The target is a fibronectin type III domain protein from Platyhelminthes.

Target sequence: MTSLPLGKVKREDAGDYEVVIKNELGEVSVTVQLIVLDKPSAPRQPDVSENTGERVVFHWIEPEFLGISPDVAPTEGITYVVEMREATQRVGKPVTTTKELSTPIDGLQLNKSYIFSVAAKNEVGQSDFVDSKPVSTKLEYGK

Starting binder sequence: MRVIRDGNRVEVYDDDGVLRLRVRREGNTLRVDVAFDAENFRVTFRLGDLEVEIYLDPDEGLVISFRLV

The predicted pose of the binder on its target:
Amino acid sequence: MTSLPLGKVKREDAGDYEVVIKNELGEVSVTVQLIVLDKPSAPRQPDVSENTGERVVFHWIEPEFLGISPDVAPTEGITYVVEMREATQRVGKPVTTTKELSTPIDGLQLNKSYIFSVAAKNEVGQSDFVDSKPVSTKLEYGK
Amino acid sequence: MRVIRDGNRVEVYDDDGVLRLRVRREGNTLRVDVAFDAENFRVTFRLGDLEVEIYLDPDEGLVISFRLV
Repeated sequence: MTSLPLGKVKREDAGDYEVVIKNELGEVSVTVQLIVLDKPSAPRQPDVSENTGERVVFHWIEPEFLGISPDVAPTEGITYVVEMREATQRVGKPVTTTKELSTPIDGLQLNKSYIFSVAAKNEVGQSDFVDSKPVSTKLEYGK
Repeated sequence: MRVIRDGNRVEVYDDDGVLRLRVRREGNTLRVDVAFDAENFRVTFRLGDLEVEIYLDPDEGLVISFRLV
């Protein structure tokens, strides 16, 4: 029996470890590739565009840290969780989840102020939400 | 805890369905994905000619043990 004690799991403990395992009949050399998974960091620069007062496009930039295995593509390993609230409320409500870096959001009421929020999620956890600046659906005359 | 075995692959999930450990064997390479803040676990499984025990302990940390079978 051959043991590889790695200690407390830390991101810096990721790496390759060589182990030779023997018995009475033979031996094998094994490479242990240790990968430490973690929740993603938060998405960056949440913002809206194409504001009609009843519809916006909410978009963001991918997190700096994804916390996924190197052999998993970001588009496969990361899901974004989108919420929204009126700016006067503390608690958001779910809107959608998506693997894209943007989503249209419709059904907005005119003459309101909204905050849109997004978090990044992988198989081991979810980041904190990040909020857009308040978005007004109060359009000036002719909008 | 829930352990899922699928060919050369073993996965361990907690009661909330969050991944704690994934082990995959490709030839003489063993890929071990461990969640940064995983709770304690112990799992024993066989991958080809290796019998593998992996446990995470509050005092010892992560330990991977092998036996050639």

All structures here are computed, and every statement about binding rests on prediction, not measurement.

## Variant 1: Phe36Lys and Phe66Tyr

Binder Phe36 lies in a loop against target Lys10, Val36 and Asp38, while Phe66, on strand 7, touches target Val19, Ile21 and Val32. Changing them to lysine and tyrosine is predicted to destabilize the complex, so the starting design remains the parent sequence.

Lys36 forms a salt bridge with target Asp38 but gives up Lys10 and Val36. Tyr66 gains target Thr2 and loses Val32. Both mutations bring polar groups to largely nonpolar contacts, and either could be responsible.

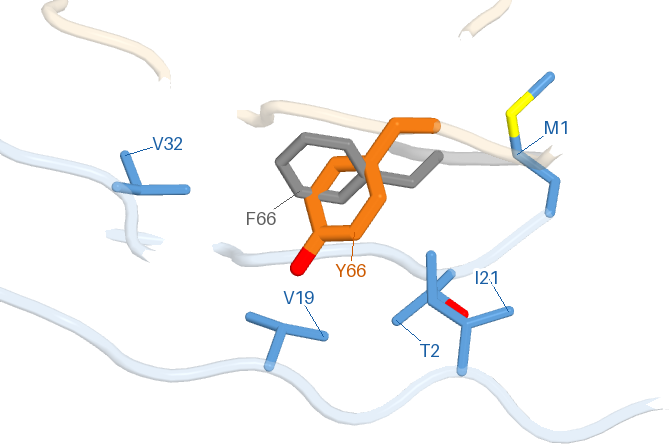
Phe66Tyr near target Thr2, Val19, Ile21 and Val32, with the old side chain gray, the new one orange and target residues blue. Each close-up shows one of several predicted models, with close polar atoms joined by dashes; only those that persist from model to model count as bonds in the text.

## Variant 2: Val34Tyr and Leu62Phe

On binder strand 4, Val34 touches target Val9 and Val36. On strand 7, Leu62 touches target Leu6 and Val9. With aromatic residues at both positions, predicted binding is unchanged, and the parent sequence stays.

Phe62 keeps the leucine's partners, while Tyr34 retains target Val9 but loses Val36. The backbone hydrogen bonds at both positions survive, which may explain why the extra bulk is tolerated.

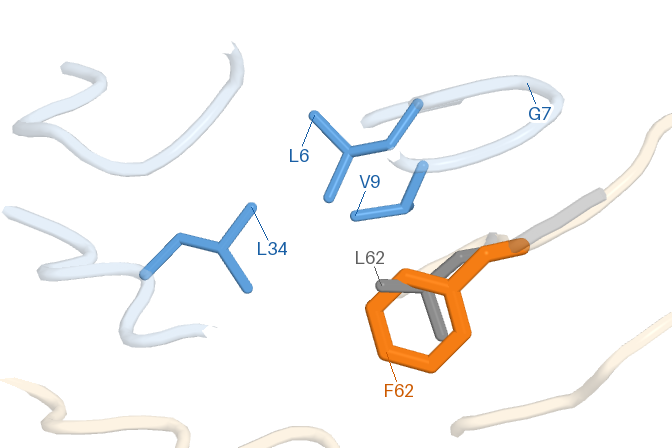
Leu62Phe beside target Leu6, Gly7, Val9 and Leu34.

## Variant 3: Ala35Tyr

The methyl group of binder Ala35, on strand 4, rests against target Val124. The tyrosine variant is expected to be a weaker binder and is set aside.

Tyr35 reaches target Leu37 as well as Val124, but binder Leu19 loses its backbone hydrogen bond to target Glu123. The ring may crowd this corner, although the same bond disappears in variant 2 without a net penalty.

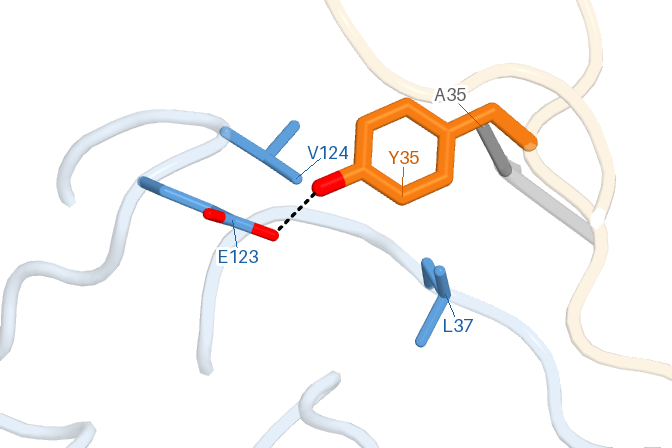
Ala35Tyr with target Leu37, Glu123 and Val124.

## Variant 4: Asp33Glu and Leu62Met

Binder Asp33 sits on strand 4 against target Ile35 and Leu37, and Leu62 meets target Leu6 and Val9. When they become glutamate and methionine, computed binding goes up. This variant becomes the parent sequence.

Both residues keep their partners. Glu33 adds a hydrogen bond to target Ser69, as does binder Arg31, while binder Arg24 loses its salt bridge to target Asp71. The longer acid may reach farther and the flexible methionine may fit better, but their contributions cannot be separated.

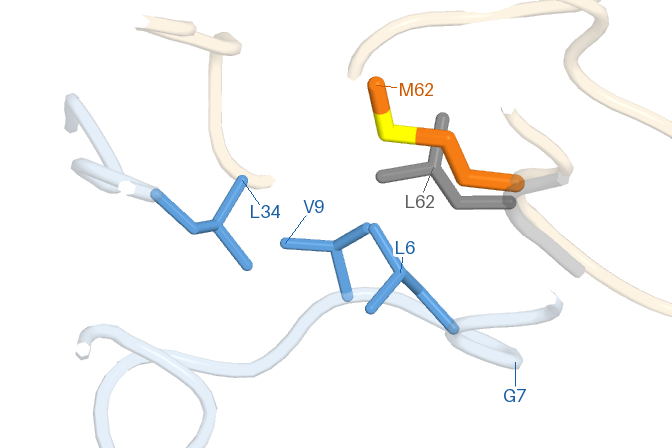
Leu62Met among target Leu6, Gly7, Val9 and Leu34.

## Variant 5: Leu68Val

Near the binder's C terminus, Leu68 touches target Asn23, Glu27 and Val28, and its backbone hydrogen-bonds to Asn23. Shortening it to valine leaves predicted binding unchanged, so the parent sequence is kept.

Val68 trades those contacts for target Ile21, and the salt bridge from binder Arg24 to target Asp71 returns. Either the changes balance or this end of the strand contributes little.

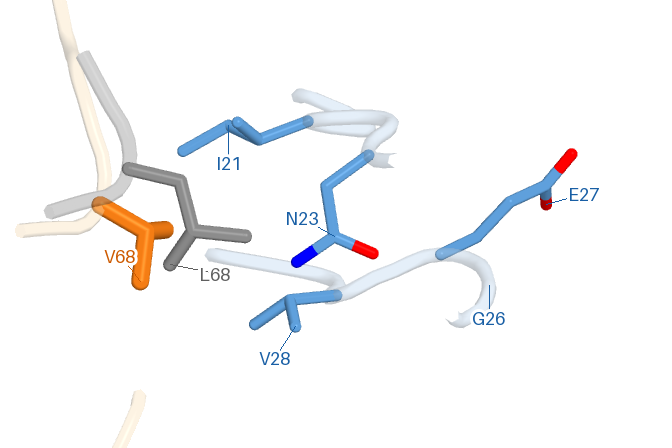
Leu68Val near target Ile21, Asn23, Glu27 and Val28.

## Variant 6: Arg25Trp and Ile64Tyr

Binder Arg25, on strand 3, has no lasting contact with the target. Ile64, on strand 7, touches target Leu6 and forms a backbone hydrogen bond with Leu4. Introducing tryptophan and tyrosine reduces predicted binding, and neither is carried forward.

Trp25 also stays clear of the target. Tyr64 spreads across target Leu4, Leu6 and Val32, but binder Met62 loses its side-chain contact with Leu6, and binder Ser65 leaves target Met1. The ring may displace its neighbors, though an indirect effect of Trp25 remains possible.

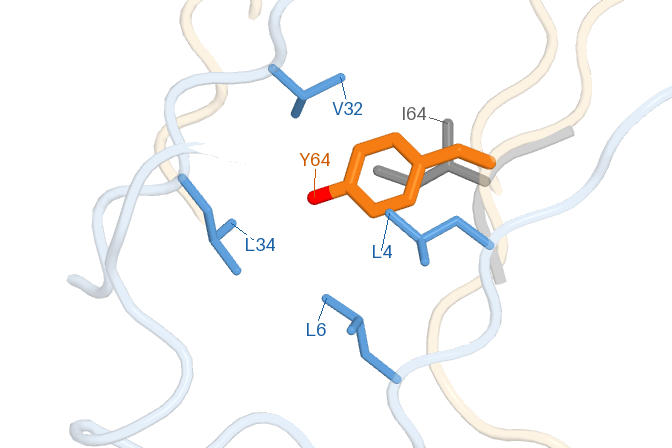
Ile64Tyr with target Leu4, Leu6, Val32 and Leu34.

## Variant 7: Ile64Val and Phe66Asp

Binder Ile64 and Phe66 together cover target Leu6, Val19, Ile21 and Val32. Replacing them with valine and aspartate is predicted to destabilize the complex severely. The parent sequence stands.

Val64 only grazes target Thr2 and Val32, and Asp66 retains just Ile21. Their backbone hydrogen bonds to target Leu4 and Thr2 vanish, as does that from binder Met62 to target Leu6. A charge on a hydrophobic surface, combined with a smaller neighbor, probably loosens the whole strand.

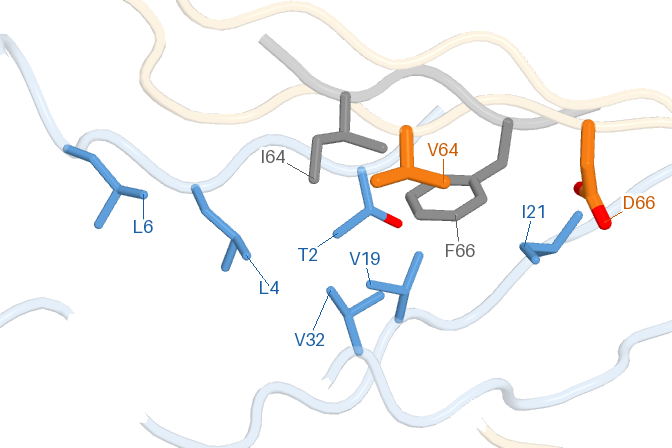
Ile64Val and Phe66Asp facing target Thr2, Leu4, Leu6, Val19, Ile21 and Val32.

## Variant 8: Asp59Glu

Binder Asp59 lies in a loop and only brushes target Lys8. Computed binding holds steady with glutamate, and the mutation is not retained.

Glu59 makes the same marginal contact. The charges are complementary, but the added length apparently produces no stable salt bridge.

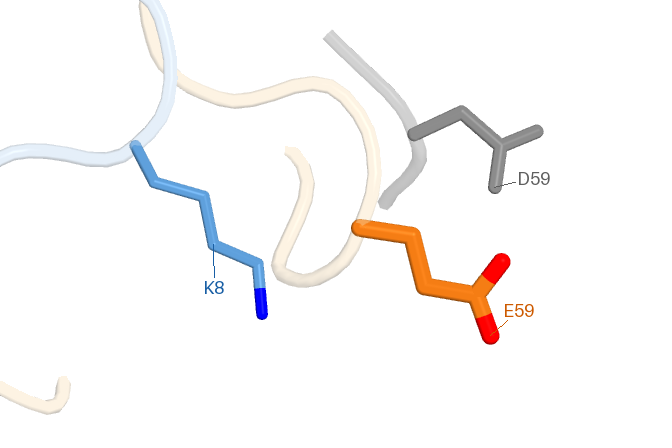
Asp59Glu near target Lys8.

## Variant 9: Val32Glu

Binder Val32, in the middle of strand 4, forms backbone hydrogen bonds with target Gln33 and Ile35 and rests its side chain on Leu34. With glutamate here, computed binding goes down sharply, and the variant is dropped.

The binder can no longer be placed reliably on the target, so new contacts cannot be described. A likely cause is the cost of stripping water from a carboxylate to bury it beside a leucine.

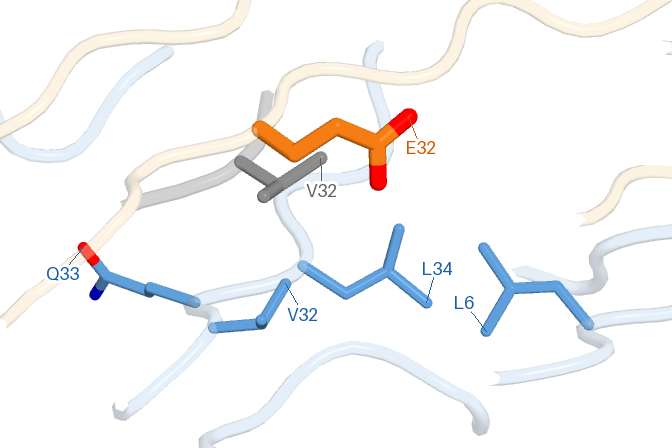
Val32Glu with target Leu6, Val32, Gln33 and Leu34.

## Variant 10: Phe36Leu

Binder Phe36 touches target Lys10, Val36 and Asp38, and its backbone hydrogen-bonds to Leu37. Leucine at this position is predicted to stabilize the complex, and it joins Glu33 and Met62 in the parent sequence.

Leu36 has the same partners, so the contacts alone do not explain the gain. A smaller side chain that remains nonpolar may fit more comfortably, whereas the lysine of variant 1 lost part of this surface.

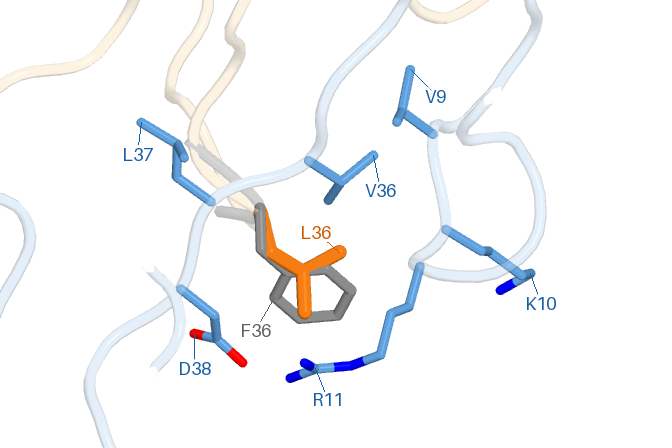
Phe36Leu against target Lys10, Val36, Leu37 and Asp38.

## Variant 11: Leu68Ala

Binder Leu68 contacts target Asn23, Glu27 and Val28. Cutting it back to alanine is predicted neither to stabilize nor to destabilize the complex, and leucine stays.

Ala68 makes only faint contact with target Ile21 and Asn23. Together with the valine variant, this suggests that the leucine's contacts are dispensable.

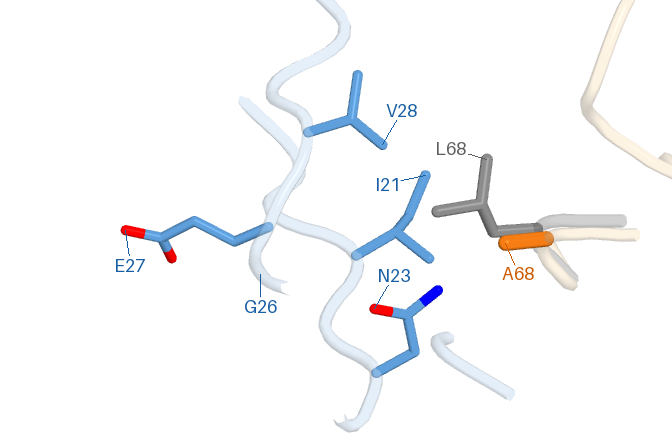
Leu68Ala near target Ile21, Asn23, Glu27 and Val28.

## Variant 12: Met62Ser

Binder Met62 touches target Leu6 and Val9 and forms backbone hydrogen bonds with Leu6 and Gly7. Predicted binding is reduced with serine, so methionine is kept.

Ser62 preserves the hydrogen bonds and still touches target Leu6, but no longer reaches Val9. Leucine, phenylalanine and methionine all span both residues, suggesting that this site needs a sizable nonpolar side chain.

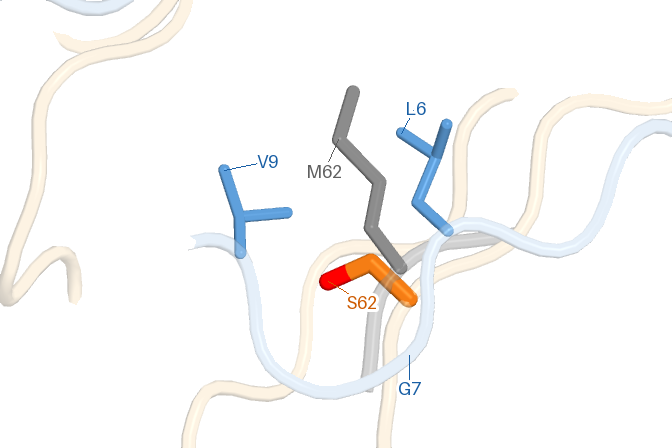
Met62Ser beside target Leu6, Gly7 and Val9.

## Variant 13: Leu19Phe

In a binder loop, Leu19 lies against target Glu123 and shares a backbone hydrogen bond with it. The phenylalanine variant is expected to bind about as well as the parent sequence, which it does not replace.

Phe19 keeps both interactions and adds target Leu37. There appears to be room for the ring, but the extra contact brings no evident benefit.

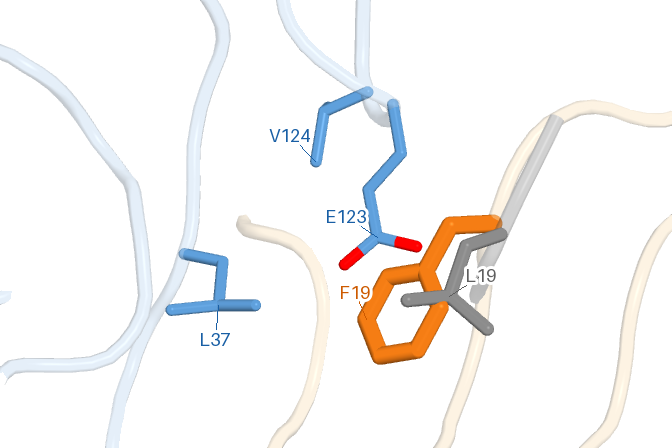
Leu19Phe with target Leu37, Glu123 and Val124.

## Variant 14: Phe66Ile and Leu68Glu

In the current parent sequence, Phe66 touches target Val19 and Ile21, and Leu68 touches target Asn23, Glu27 and Val28. Substituting isoleucine and glutamate makes no appreciable difference to computed binding, and neither is adopted.

Ile66 keeps the backbone hydrogen bond to target Thr2, covers Val19 and Ile21, and adds Val30. Glu68 only hydrogen-bonds to target Asn23. Position 66 thus seems to need hydrophobic character more than a ring, while position 68 can accommodate a charge.

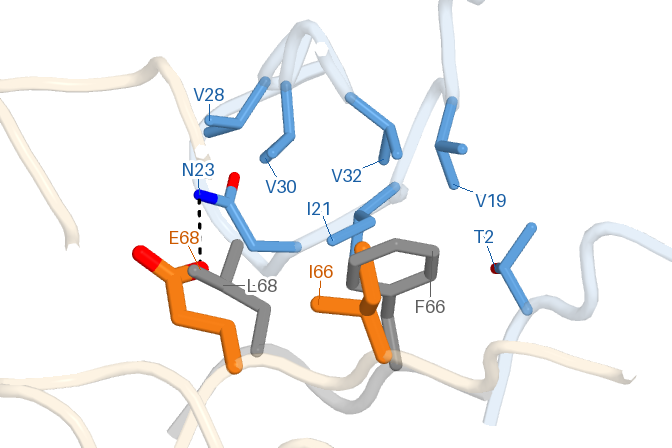
Phe66Ile and Leu68Glu near target Thr2, Val19, Ile21, Asn23 and Val30.

## Variant 15: Arg67Met

Binder Arg67, on strand 7, makes only glancing contact with target Ile21. Methionine leaves predicted binding where it was, and the parent sequence is retained.

Met67 is just as peripheral. Side chains alternate direction along a strand, so this one probably points away from the surface that binder Phe66 covers.

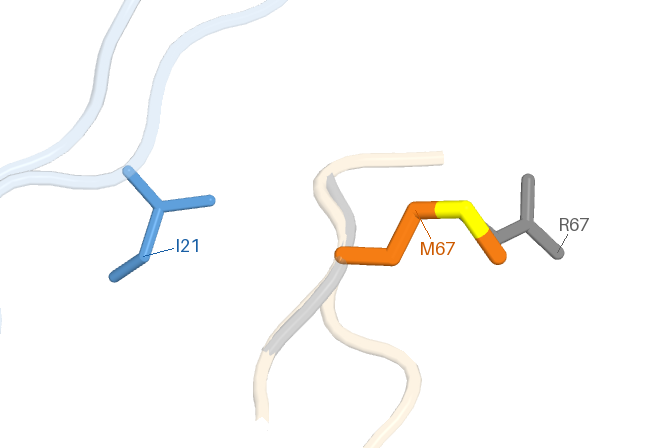
Arg67Met near target Ile21.

## Variant 16: Val18Phe

Binder Val18 sits in a loop and touches target Val124. With phenylalanine, the design is expected to be a stronger binder, and it becomes the parent sequence.

Phe18 extends over target Lys121, Val124 and Gly125, and binder Arg20 gains a hydrogen bond to the backbone of Val124. Binder Glu33 loses its bond to target Ser69 and lies near the like-charged Glu123. Broader coverage of the target loop seems to outweigh these costs.

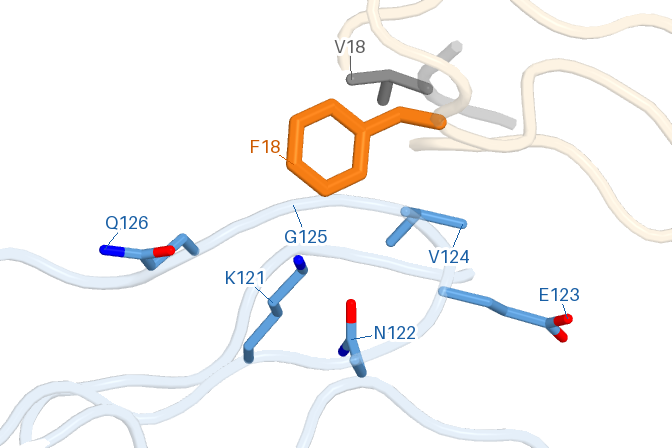
Val18Phe against the target segment from Lys121 to Gln126.

## Variant 17: Asn28Leu

Binder Asn28, in the loop before strand 4, forms a backbone hydrogen bond with target Thr31. Predicted binding is unchanged by leucine, so asparagine remains.

Leu28 preserves that bond and adds contact with target Val28. The main chain probably supplies the useful interaction here.

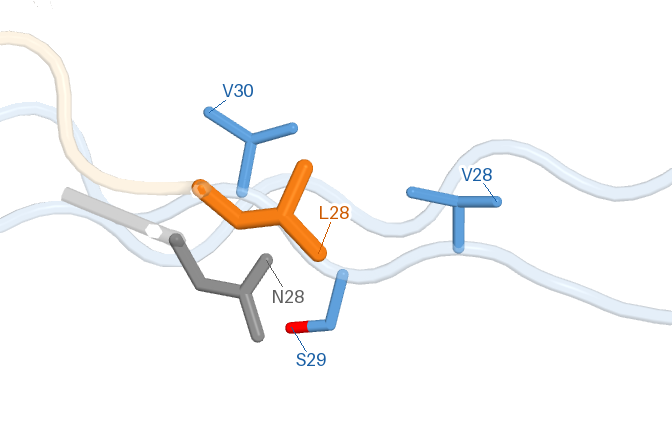
Asn28Leu near target Val28, Ser29 and Val30.

## What the predictions favor

The best design overall is variant 16, carrying Val18Phe, Asp33Glu, Phe36Leu and Leu62Met. Its modelled interface is confident, and its predicted binding is greatly improved over the starting design.

Final binder sequence: MRVIRDGNRVEVYDDDGFLRLRVRREGNTLRVEVALDAENFRVTFRLGDLEVEIYLDPDEGMVISFRLV

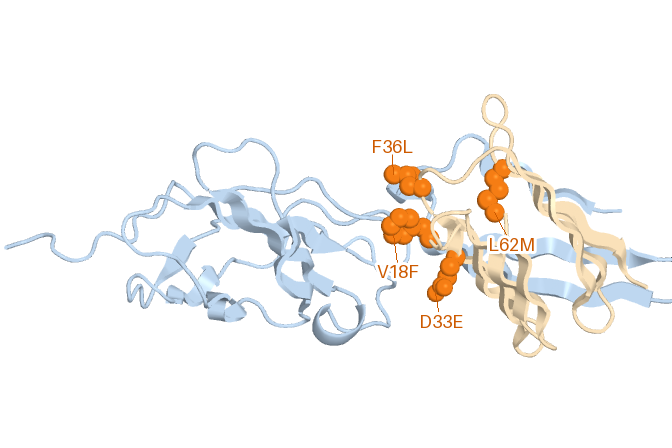
The final complex, with the target pale blue, the binder pale orange and the side chains that differ from the start as orange spheres.

The predictions favor a binder that pairs with the target along two stretches of backbone. Binder residues 28 to 36 run beside target Thr31 to Leu37, and residues 62 to 66 run beside target Thr2 to Gly7.

Along these stretches, the favored side chains are mostly nonpolar: valine at binder position 32, leucine at 36, a sizable residue such as methionine at 62, and phenylalanine or isoleucine at 66. Isoleucine is the best-supported choice at 64, although its alternatives appear only in double mutants. Around target Val124, the predictions favor an aromatic ring at binder position 18 and a small residue at 35.

Polar contacts complete the modelled interface, with binder Arg22 pairing with target Glu123 and binder Arg31 with target Asp71. Glu33 is carried along, but its own benefit is unproven. Binder positions 19, 28, 59, 67 and 68 tolerate the substitutions tried.

The changes to avoid are a charge at binder position 32 and probably at 66, a small polar residue at 62, and a bulky ring at 35 and possibly at 64. Added contacts alone do not ensure better predicted binding; the favored side chains fit their patch of the target while leaving the backbone pairing intact.